# Side-chain replacements in a minibinder against a cupin domain

The binder covers a sheet of strands and its bordering loops on an (S)-ureidoglycine aminohydrolase cupin domain-containing protein from Pseudomonadota. This surface mixes aromatic and aliphatic side chains with charged and small polar ones. Structures and outcomes are all computed rather than measured, with each effect reflecting how a modelled interface is rated.

Target: MVSLDSFKDLAGIKMGAFKPKPTTLTEGQEESAQTLWSSPDGLTNIGVWECTPGRFTADRTSAGEYCHIIKGRATVRNEDGSTPREIGPGDLLVLPQGWKGEWEIHEHMRKLYVISPSS

Starting binder, 92 residues: ESEALRRFKEMDERLYEALMRGVSLEEAMRAYREERDRYLGSIEAGRVTDEDVEAMEERVRETNQEFVDADIQGARGRAQHEFMRRLERLRQ

Here is the predicted structure of the unmutated complex.
Amino acid sequence: MVSLDSFKDLAGIKMGAFKPKPTTLTEGQEESAQTLWSSPDGLTNIGVWECTPGRFTADRTSAGEYCHIIKGRATVRNEDGSTPREIGPGDLLVLPQGWKGEWEIHEHMRKLYVISPSS
Amino acid sequence: ESEALRRFKEMDERLYEALMRGVSLEEAMRAYREERDRYLGSIEAGRVTDEDVEAMEERVRETNQEFVDADIQGARGRAQHEFMRRLERLRQ
């Protein structure tokens, strides 16, 4: 038997406690996440995430990530500074496994994320 | 709480603290995996019970909320998957 999970009202999901962003480049930047689902093998994780304005570095060498932006705005760029992407509500950003780069959060952001290794 | 559960809680705390000190994700995860491997190597085959496995599965679910950083979630998830598979091999 296959069980189905569904999650309503992603914009309204209650977040956990905000904690300092470990990779922040901006004093006082904080983040929070609420995990919604993990695959049985533990490799795929789905949840909602929030972050306060500021810059931080990110490293997806262990797993890729799909990001659907629910609110807020950010600029995301590769580690080498190549052409940045502006993202906002309704947008989808794909960070392939192996990616390293930087986010700049312009407005307090909420996103749905799916983190999963490609292989 | 089982010994395995306590050790993983301590490992998770050390991982987070290392990242807060500015240790790179790659370096911090290397240390995490080394700790995991040392612990697994200390367990005699056949000493892992069904209860041990269930407790560790519960810990994985509990810590999903505690690790909010996406870099940590991805890297830790892979390490936990590898740990659970190896723990199963040690069960009988």

Each variant is made from, and compared with, the incumbent, meaning the best design so far. Replacements are always in the binder.

## L25Q

Leu25, in the binder's second helix, rests against target Asp59. The predicted effect of glutamine is positive, and L25Q is kept. Gln25 retains that contact and hydrogen-bonds to the backbone of target Asp59 and Ser62, plus the Ser62 side chain. An amide probably suits this polar patch better than a hydrocarbon.

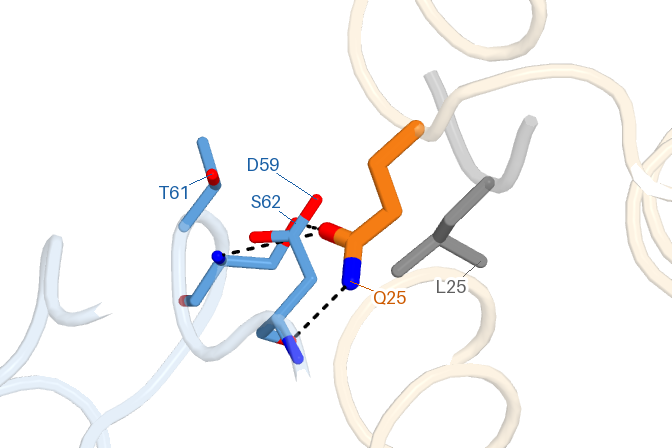
L25Q, with the old side chain gray, the new one orange, and target Asp59, Thr61 and Ser62 blue. Only one of the repeated predictions is pictured each time, with dashes for its possible hydrogen bonds; the description keeps to bonds found in a majority of the models.

## F67H and D71F

Binder loop residue Phe67 touches target Ala33, Trp49 and Tyr113. Asp71, in helix 4, contacts target Ala58, hydrogen-bonds to the Asp59 backbone and forms a salt bridge with Arg60. Replacing both has a strongly negative predicted effect. No reliable complex emerges, plausibly because phenylalanine cannot make the aspartate's polar bonds, though either replacement could contribute.

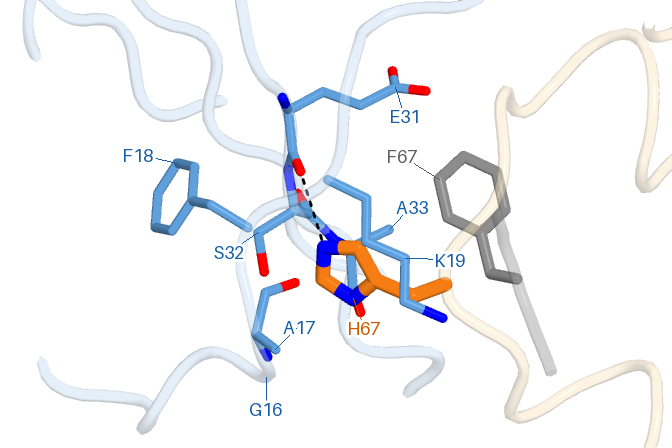
F67H near target Lys19, Glu31 and Ala33.

## D71E

This lengthens the acid paired with target Arg60 by one methylene. The predicted effect is strongly negative. The binder cannot be placed with confidence despite the conserved charge, suggesting that the site depends on aspartate's exact reach.

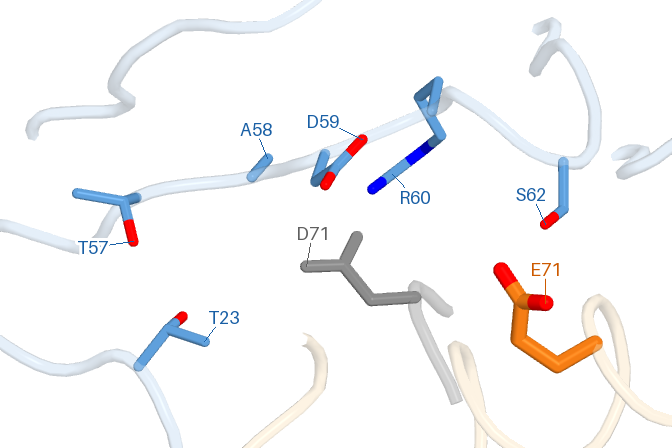
D71E laid onto the incumbent's pose, beside target Asp59 and Arg60.

## D71K and Q73L

Lysine replaces the partner of target Arg60, while leucine replaces binder Gln73, which touches target Asn45. The prediction is sharply negative, with no trustworthy arrangement. Repulsion between lysine and arginine is a likely cause, but is not tested alone.

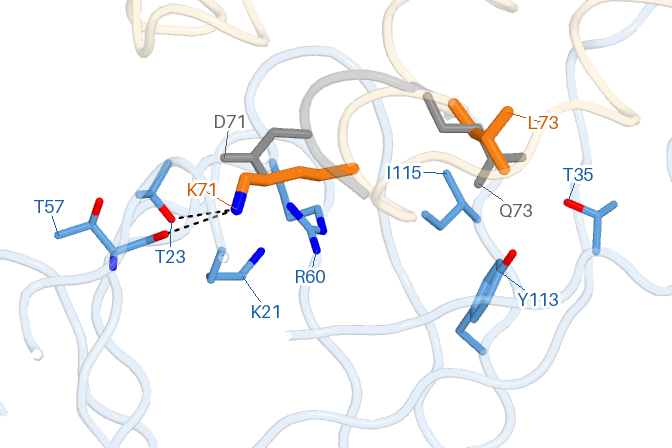
D71K and Q73L with target Thr35, Arg60 and Tyr113.

## F67N

Asparagine replaces the ring lying against target Ala33, Trp49 and Tyr113. The predicted effect is neutral, so the incumbent stays. Asn67 still touches Ala33 and gains a hydrogen bond to the target's Thr35 backbone, which may offset the lost aromatic packing.

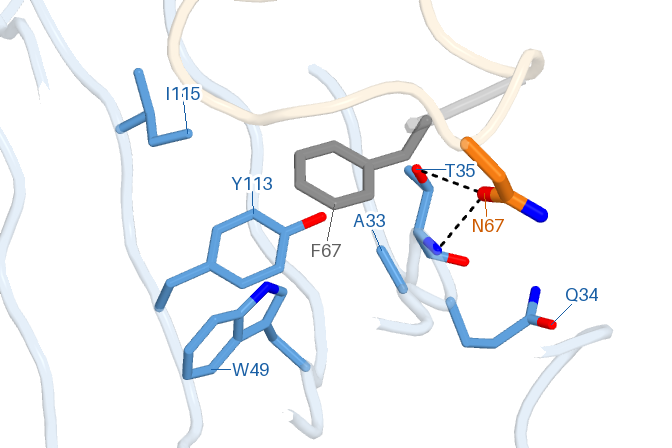
F67N among target Ala33, Thr35, Trp49 and Tyr113.

## N64Y and F67T

Binder Asn64, in helix 3, touches target Ser38 and hydrogen-bonds to Asn45 and, through its own backbone, Thr35. It becomes tyrosine while Phe67 loses its ring. Together they have a large negative predicted effect and yield no dependable model. Since position 67 tolerates asparagine, suspicion falls on the bulky tyrosine, without clearing threonine.

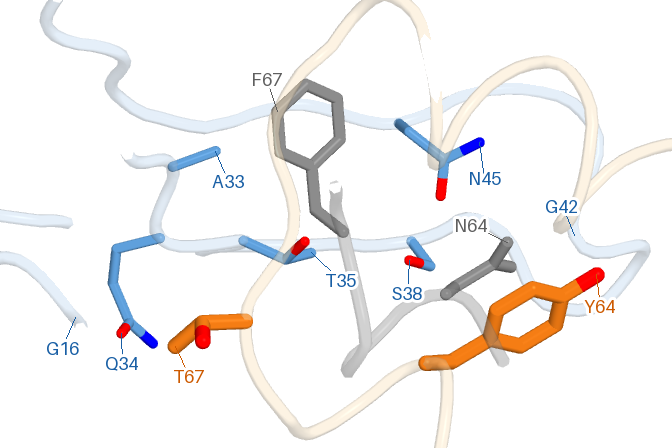
N64Y and F67T near target Ala33, Thr35, Ser38 and Asn45.

## R78L

Arg78, in binder helix 4, lies against target Ser62 and hydrogen-bonds to its backbone. Leucine has a positive predicted effect and joins the incumbent. It touches both Ser62 and target Pro117, so nonpolar contact with the proline ring may outweigh the lost bond.

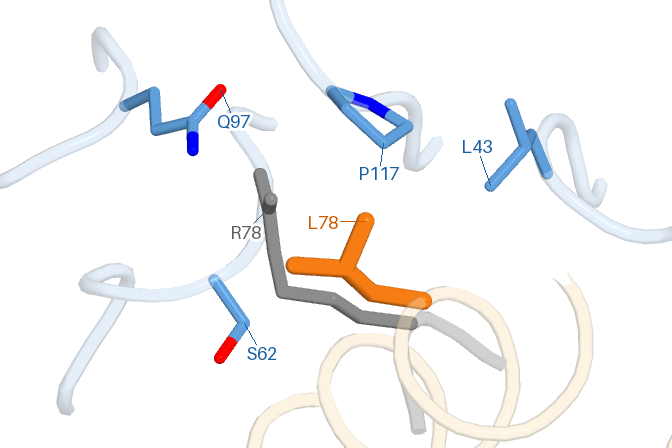
R78L beside target Ser62 and Pro117.

## F67V and G74K

Valine replaces the ring beside target Trp49, and lysine replaces binder Gly74, which grazes target Ser62, Ala63 and Ile115. The predicted effect is heavily negative. There is no credible complex to inspect, but lysine may be too large where helix 4 approaches the target.

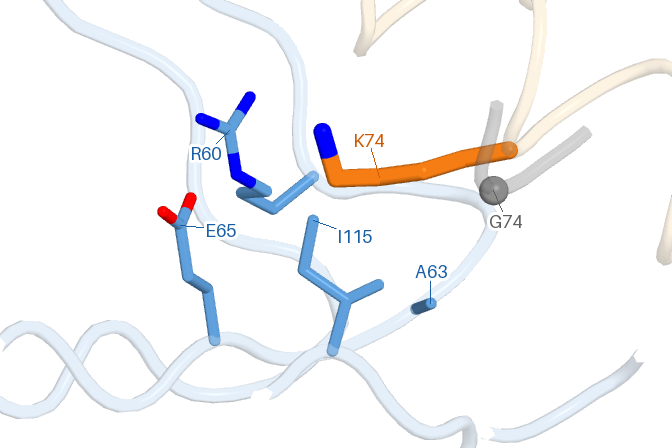
G74K with target Arg60, Ala63, Glu65 and Ile115.

## A70D and G74N

Binder Ala70 makes only light contact with target Arg60 and Ile115, and Gly74 sits one helical turn along. Enlarging both is negative in the prediction. Asp70 pairs with Arg60 but approaches target Glu65, while Asn74 meets target Ala63 and Ile115. Charge repulsion or crowding could outweigh these added contacts.

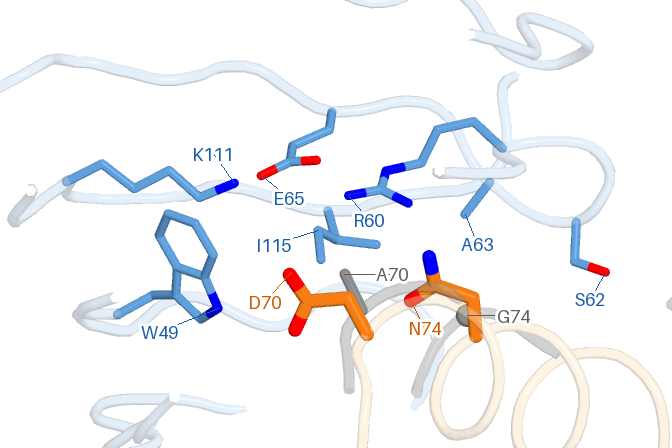
A70D and G74N near target Arg60, Ala63, Glu65 and Ile115.

## F67G and L78V

Binder Phe67 gives up the side chain touching target Trp49 and Tyr113, and Leu78, against target Ser62 and Pro117, is shortened. The predicted effect is positive, and both are carried forward. Val78 keeps the same partners, while Gly67 only brushes target Ala33. The contacts do not explain the gain, and neither replacement can claim it alone.

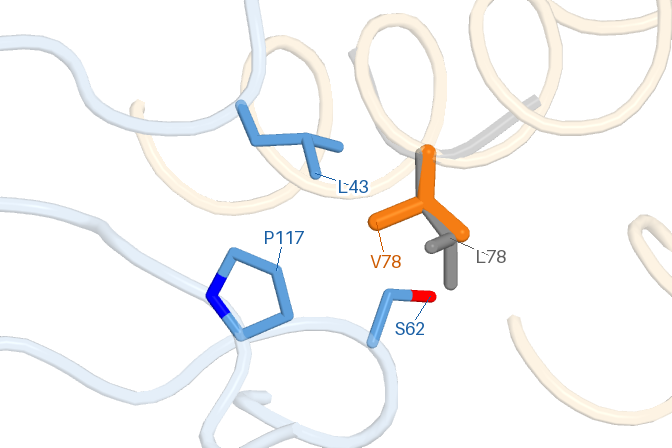
L78V with target Leu43, Ser62 and Pro117.

## Q65P and A75L

Binder Gln65 contacts target Thr35, and binder Ala75 just reaches target Ser62. A strongly negative predicted effect follows, leaving the binder's placement uncertain. Proline may distort helix 3, or leucine may crowd the target loop.

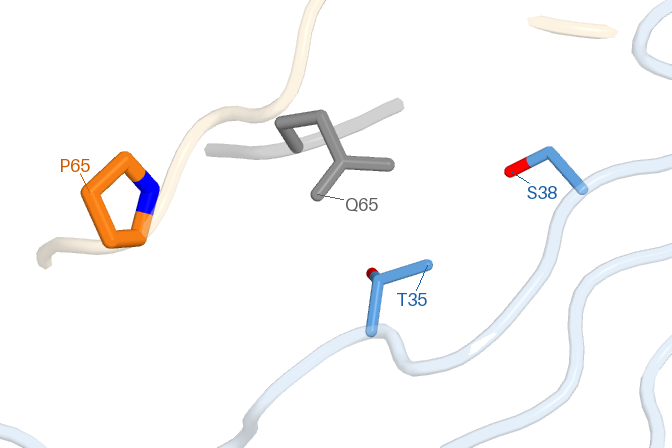
Q65P superimposed on the incumbent's pose, near target Thr35 and Ser38.

## Q25F and A75L

Here A75L accompanies replacement of Gln25, the hydrogen-bonding partner of target Asp59 and Ser62. The predicted effect is again strongly negative, without a reliable structure. Phenylalanine cannot reproduce the amide's bonds, although A75L, common to both variants, is also suspect.

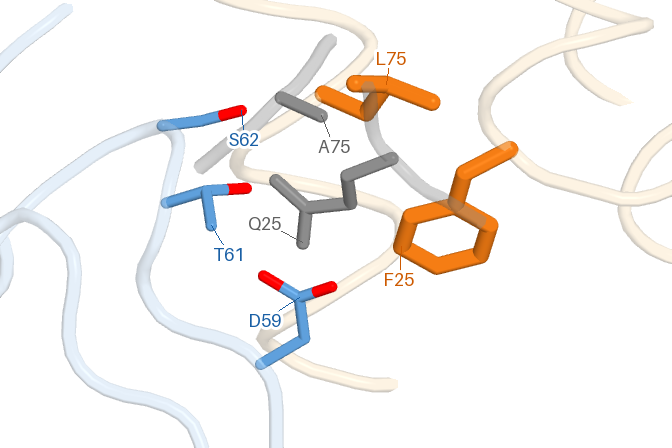
Q25F and A75L beside target Asp59, Thr61 and Ser62.

## H81M

His81, in binder helix 4, leans on target Leu43. Methionine's predicted effect is negative, so histidine stays. Met81 touches the same leucine, and the contacts leave the difference unexplained.

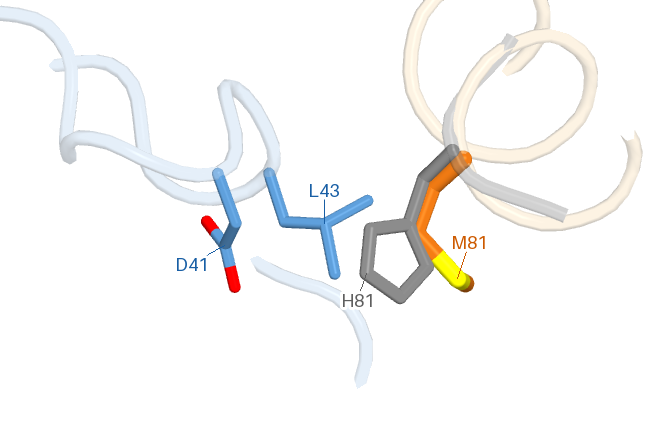
H81M near target Asp41 and Leu43.

## D69W and H81I

Binder loop residue Asp69 forms a salt bridge with target Lys21 but sits near target Glu31. It changes along with His81, the partner of target Leu43. The prediction is essentially unchanged, and neither is kept. Trp69 lies against target Pro22 and Thr23, while Ile81 retains Leu43. Gains and losses may cancel.

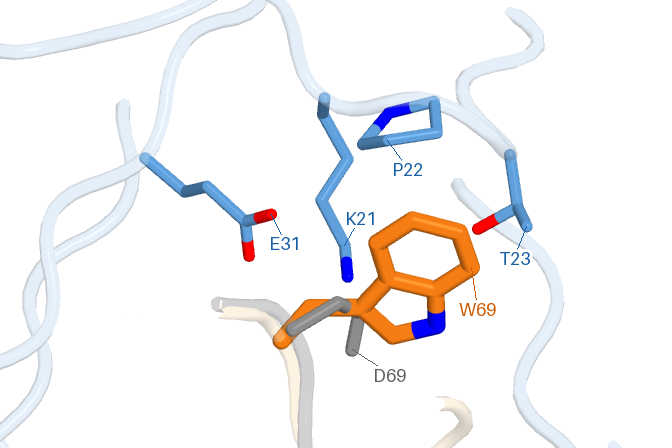
D69W with target Lys21, Pro22, Thr23 and Glu31.

## A70E and Q73L

In the incumbent, Ala70 touches target Ile115, while Gln73 hydrogen-bonds to target Thr35 and contacts Asn45. The pair's predicted effect is positive, making a new incumbent.

Glu70 extends across target Trp49, Tyr113 and Ile115 and forms salt bridges with Arg60 and Lys111, although Glu65 is close. Leu73 keeps the Asn45 contact. Elsewhere, binder Glu26 gains a salt bridge to target Lys100, and binder Asp69 loses its bridge to Lys21. Filling the space over the sheet may help, but the credit cannot be divided.

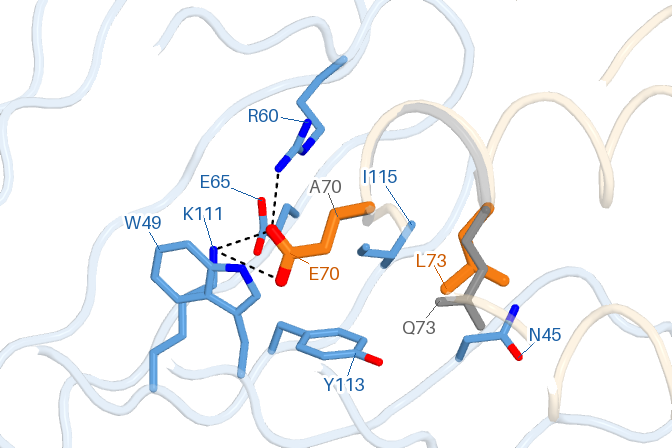
A70E and Q73L among target Asn45, Trp49, Arg60 and Lys111.

## E70D

This shortens the acid bridging target Arg60 and Lys111. The predicted effect is neutral, and Glu70 stays. Asp70 holds both bridges but loses target Trp49 and Tyr113. Compensation may come from binder Leu73 reaching Tyr113 and binder Asp69 regaining target Lys21.

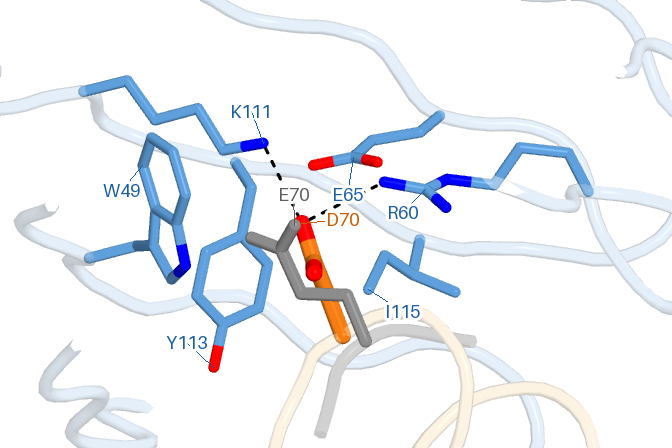
E70D with target Trp49, Arg60, Lys111 and Tyr113.

## E70Q and L73M

Binder Glu70, amid target Arg60, Lys111 and Glu65, becomes an amide, and Leu73, against target Asn45, becomes methionine. The predicted effect is positive, and both are adopted. Gln70 loses the salt bridges but still covers target Trp49, Tyr113 and Ile115, while Met73 spans Asn45 and Tyr113. Less repulsion from Glu65, extra packing, or both could be responsible.

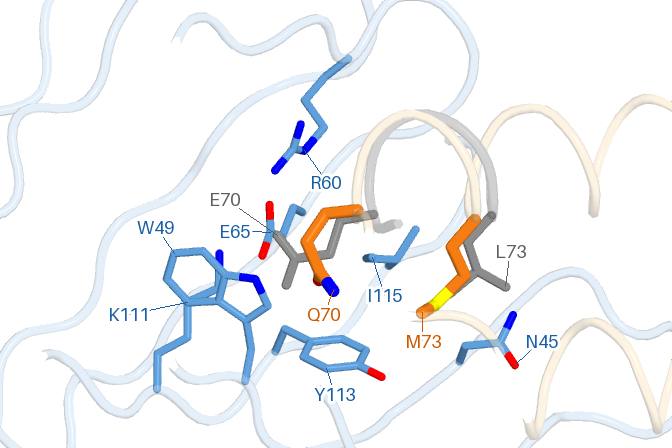
E70Q and L73M near target Asn45, Trp49, Glu65 and Tyr113.

## Q70D

Aspartate replaces the glutamine lying over target Trp49, Tyr113 and Ile115. The prediction turns negative, so Gln70 remains. Asp70 pairs with target Arg60 and Lys111, but leaves both aromatic rings and brings a like charge near Glu65. In this background, the salt bridges apparently do not cover those costs.

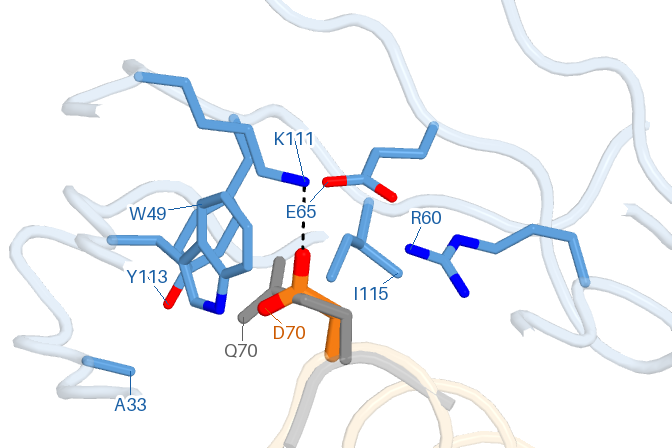
Q70D among target Trp49, Arg60, Glu65 and Lys111.

## D69N

Binder Asp69 pairs with target Lys21, touches Pro22 and lies near Glu31. Asparagine gives a positive predicted effect and is retained. Asn69 gives up the salt bridge and hydrogen-bonds to Glu31, probably turning a repulsive neighbour into a partner.

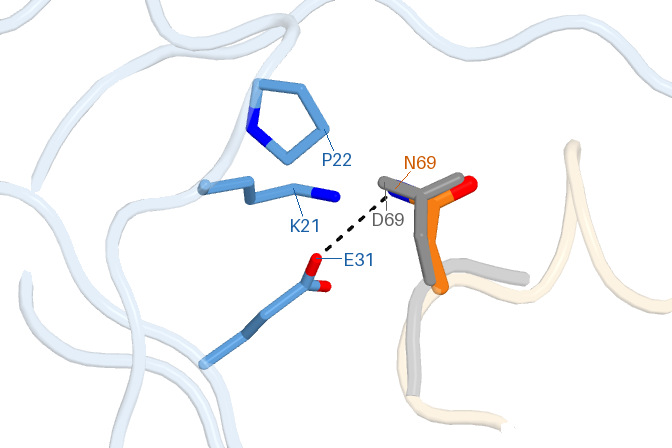
D69N beside target Lys21, Pro22 and Glu31.

## What this target wants

The best design carries L25Q, F67G, D69N, A70Q, Q73M and R78V. Their combined predicted effect is strongly positive relative to the start, and the interface is modelled with confidence.

Final binder: ESEALRRFKEMDERLYEALMRGVSQEEAMRAYREERDRYLGSIEAGRVTDEDVEAMEERVRETNQEGVNQDIMGARGVAQHEFMRRLERLRQ

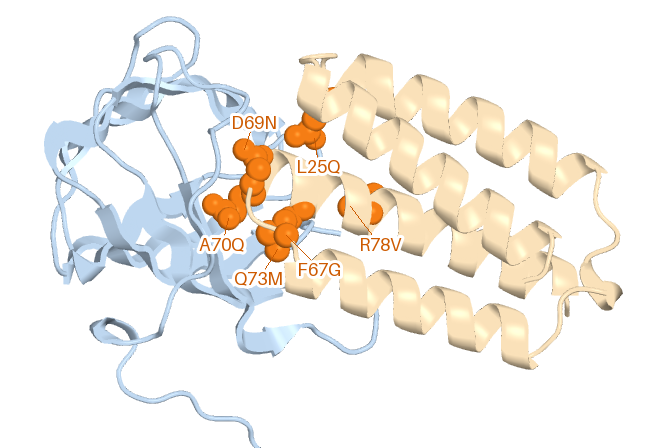
The final complex, with the target pale blue, the binder pale orange and side chains that differ from the start as orange spheres.

The predictions favor precise polar contacts around target Asp59, Arg60 and Ser62, supplied by binder Gln25 and Asp71. Even glutamate is a poor substitute at 71. Near target Glu31 and Glu65, they favor neutral amides at binder positions 69 and 70, with Gln70 long enough to reach the aromatic patch and, in the final model, hydrogen-bond to target Lys111.

The favored design also places Asn64 against target Asn45, Met73 against Tyr113, an aliphatic residue at 78 against Pro117, and His81 against Leu43. Binder position 67 needs no aromatic ring.

Bulky replacements at binder positions 25, 64, 74 and 75, and proline at 65, look best avoided, although that evidence comes only from paired changes. Be wary, too, of buying a salt bridge by putting an acid next to one of the target's own.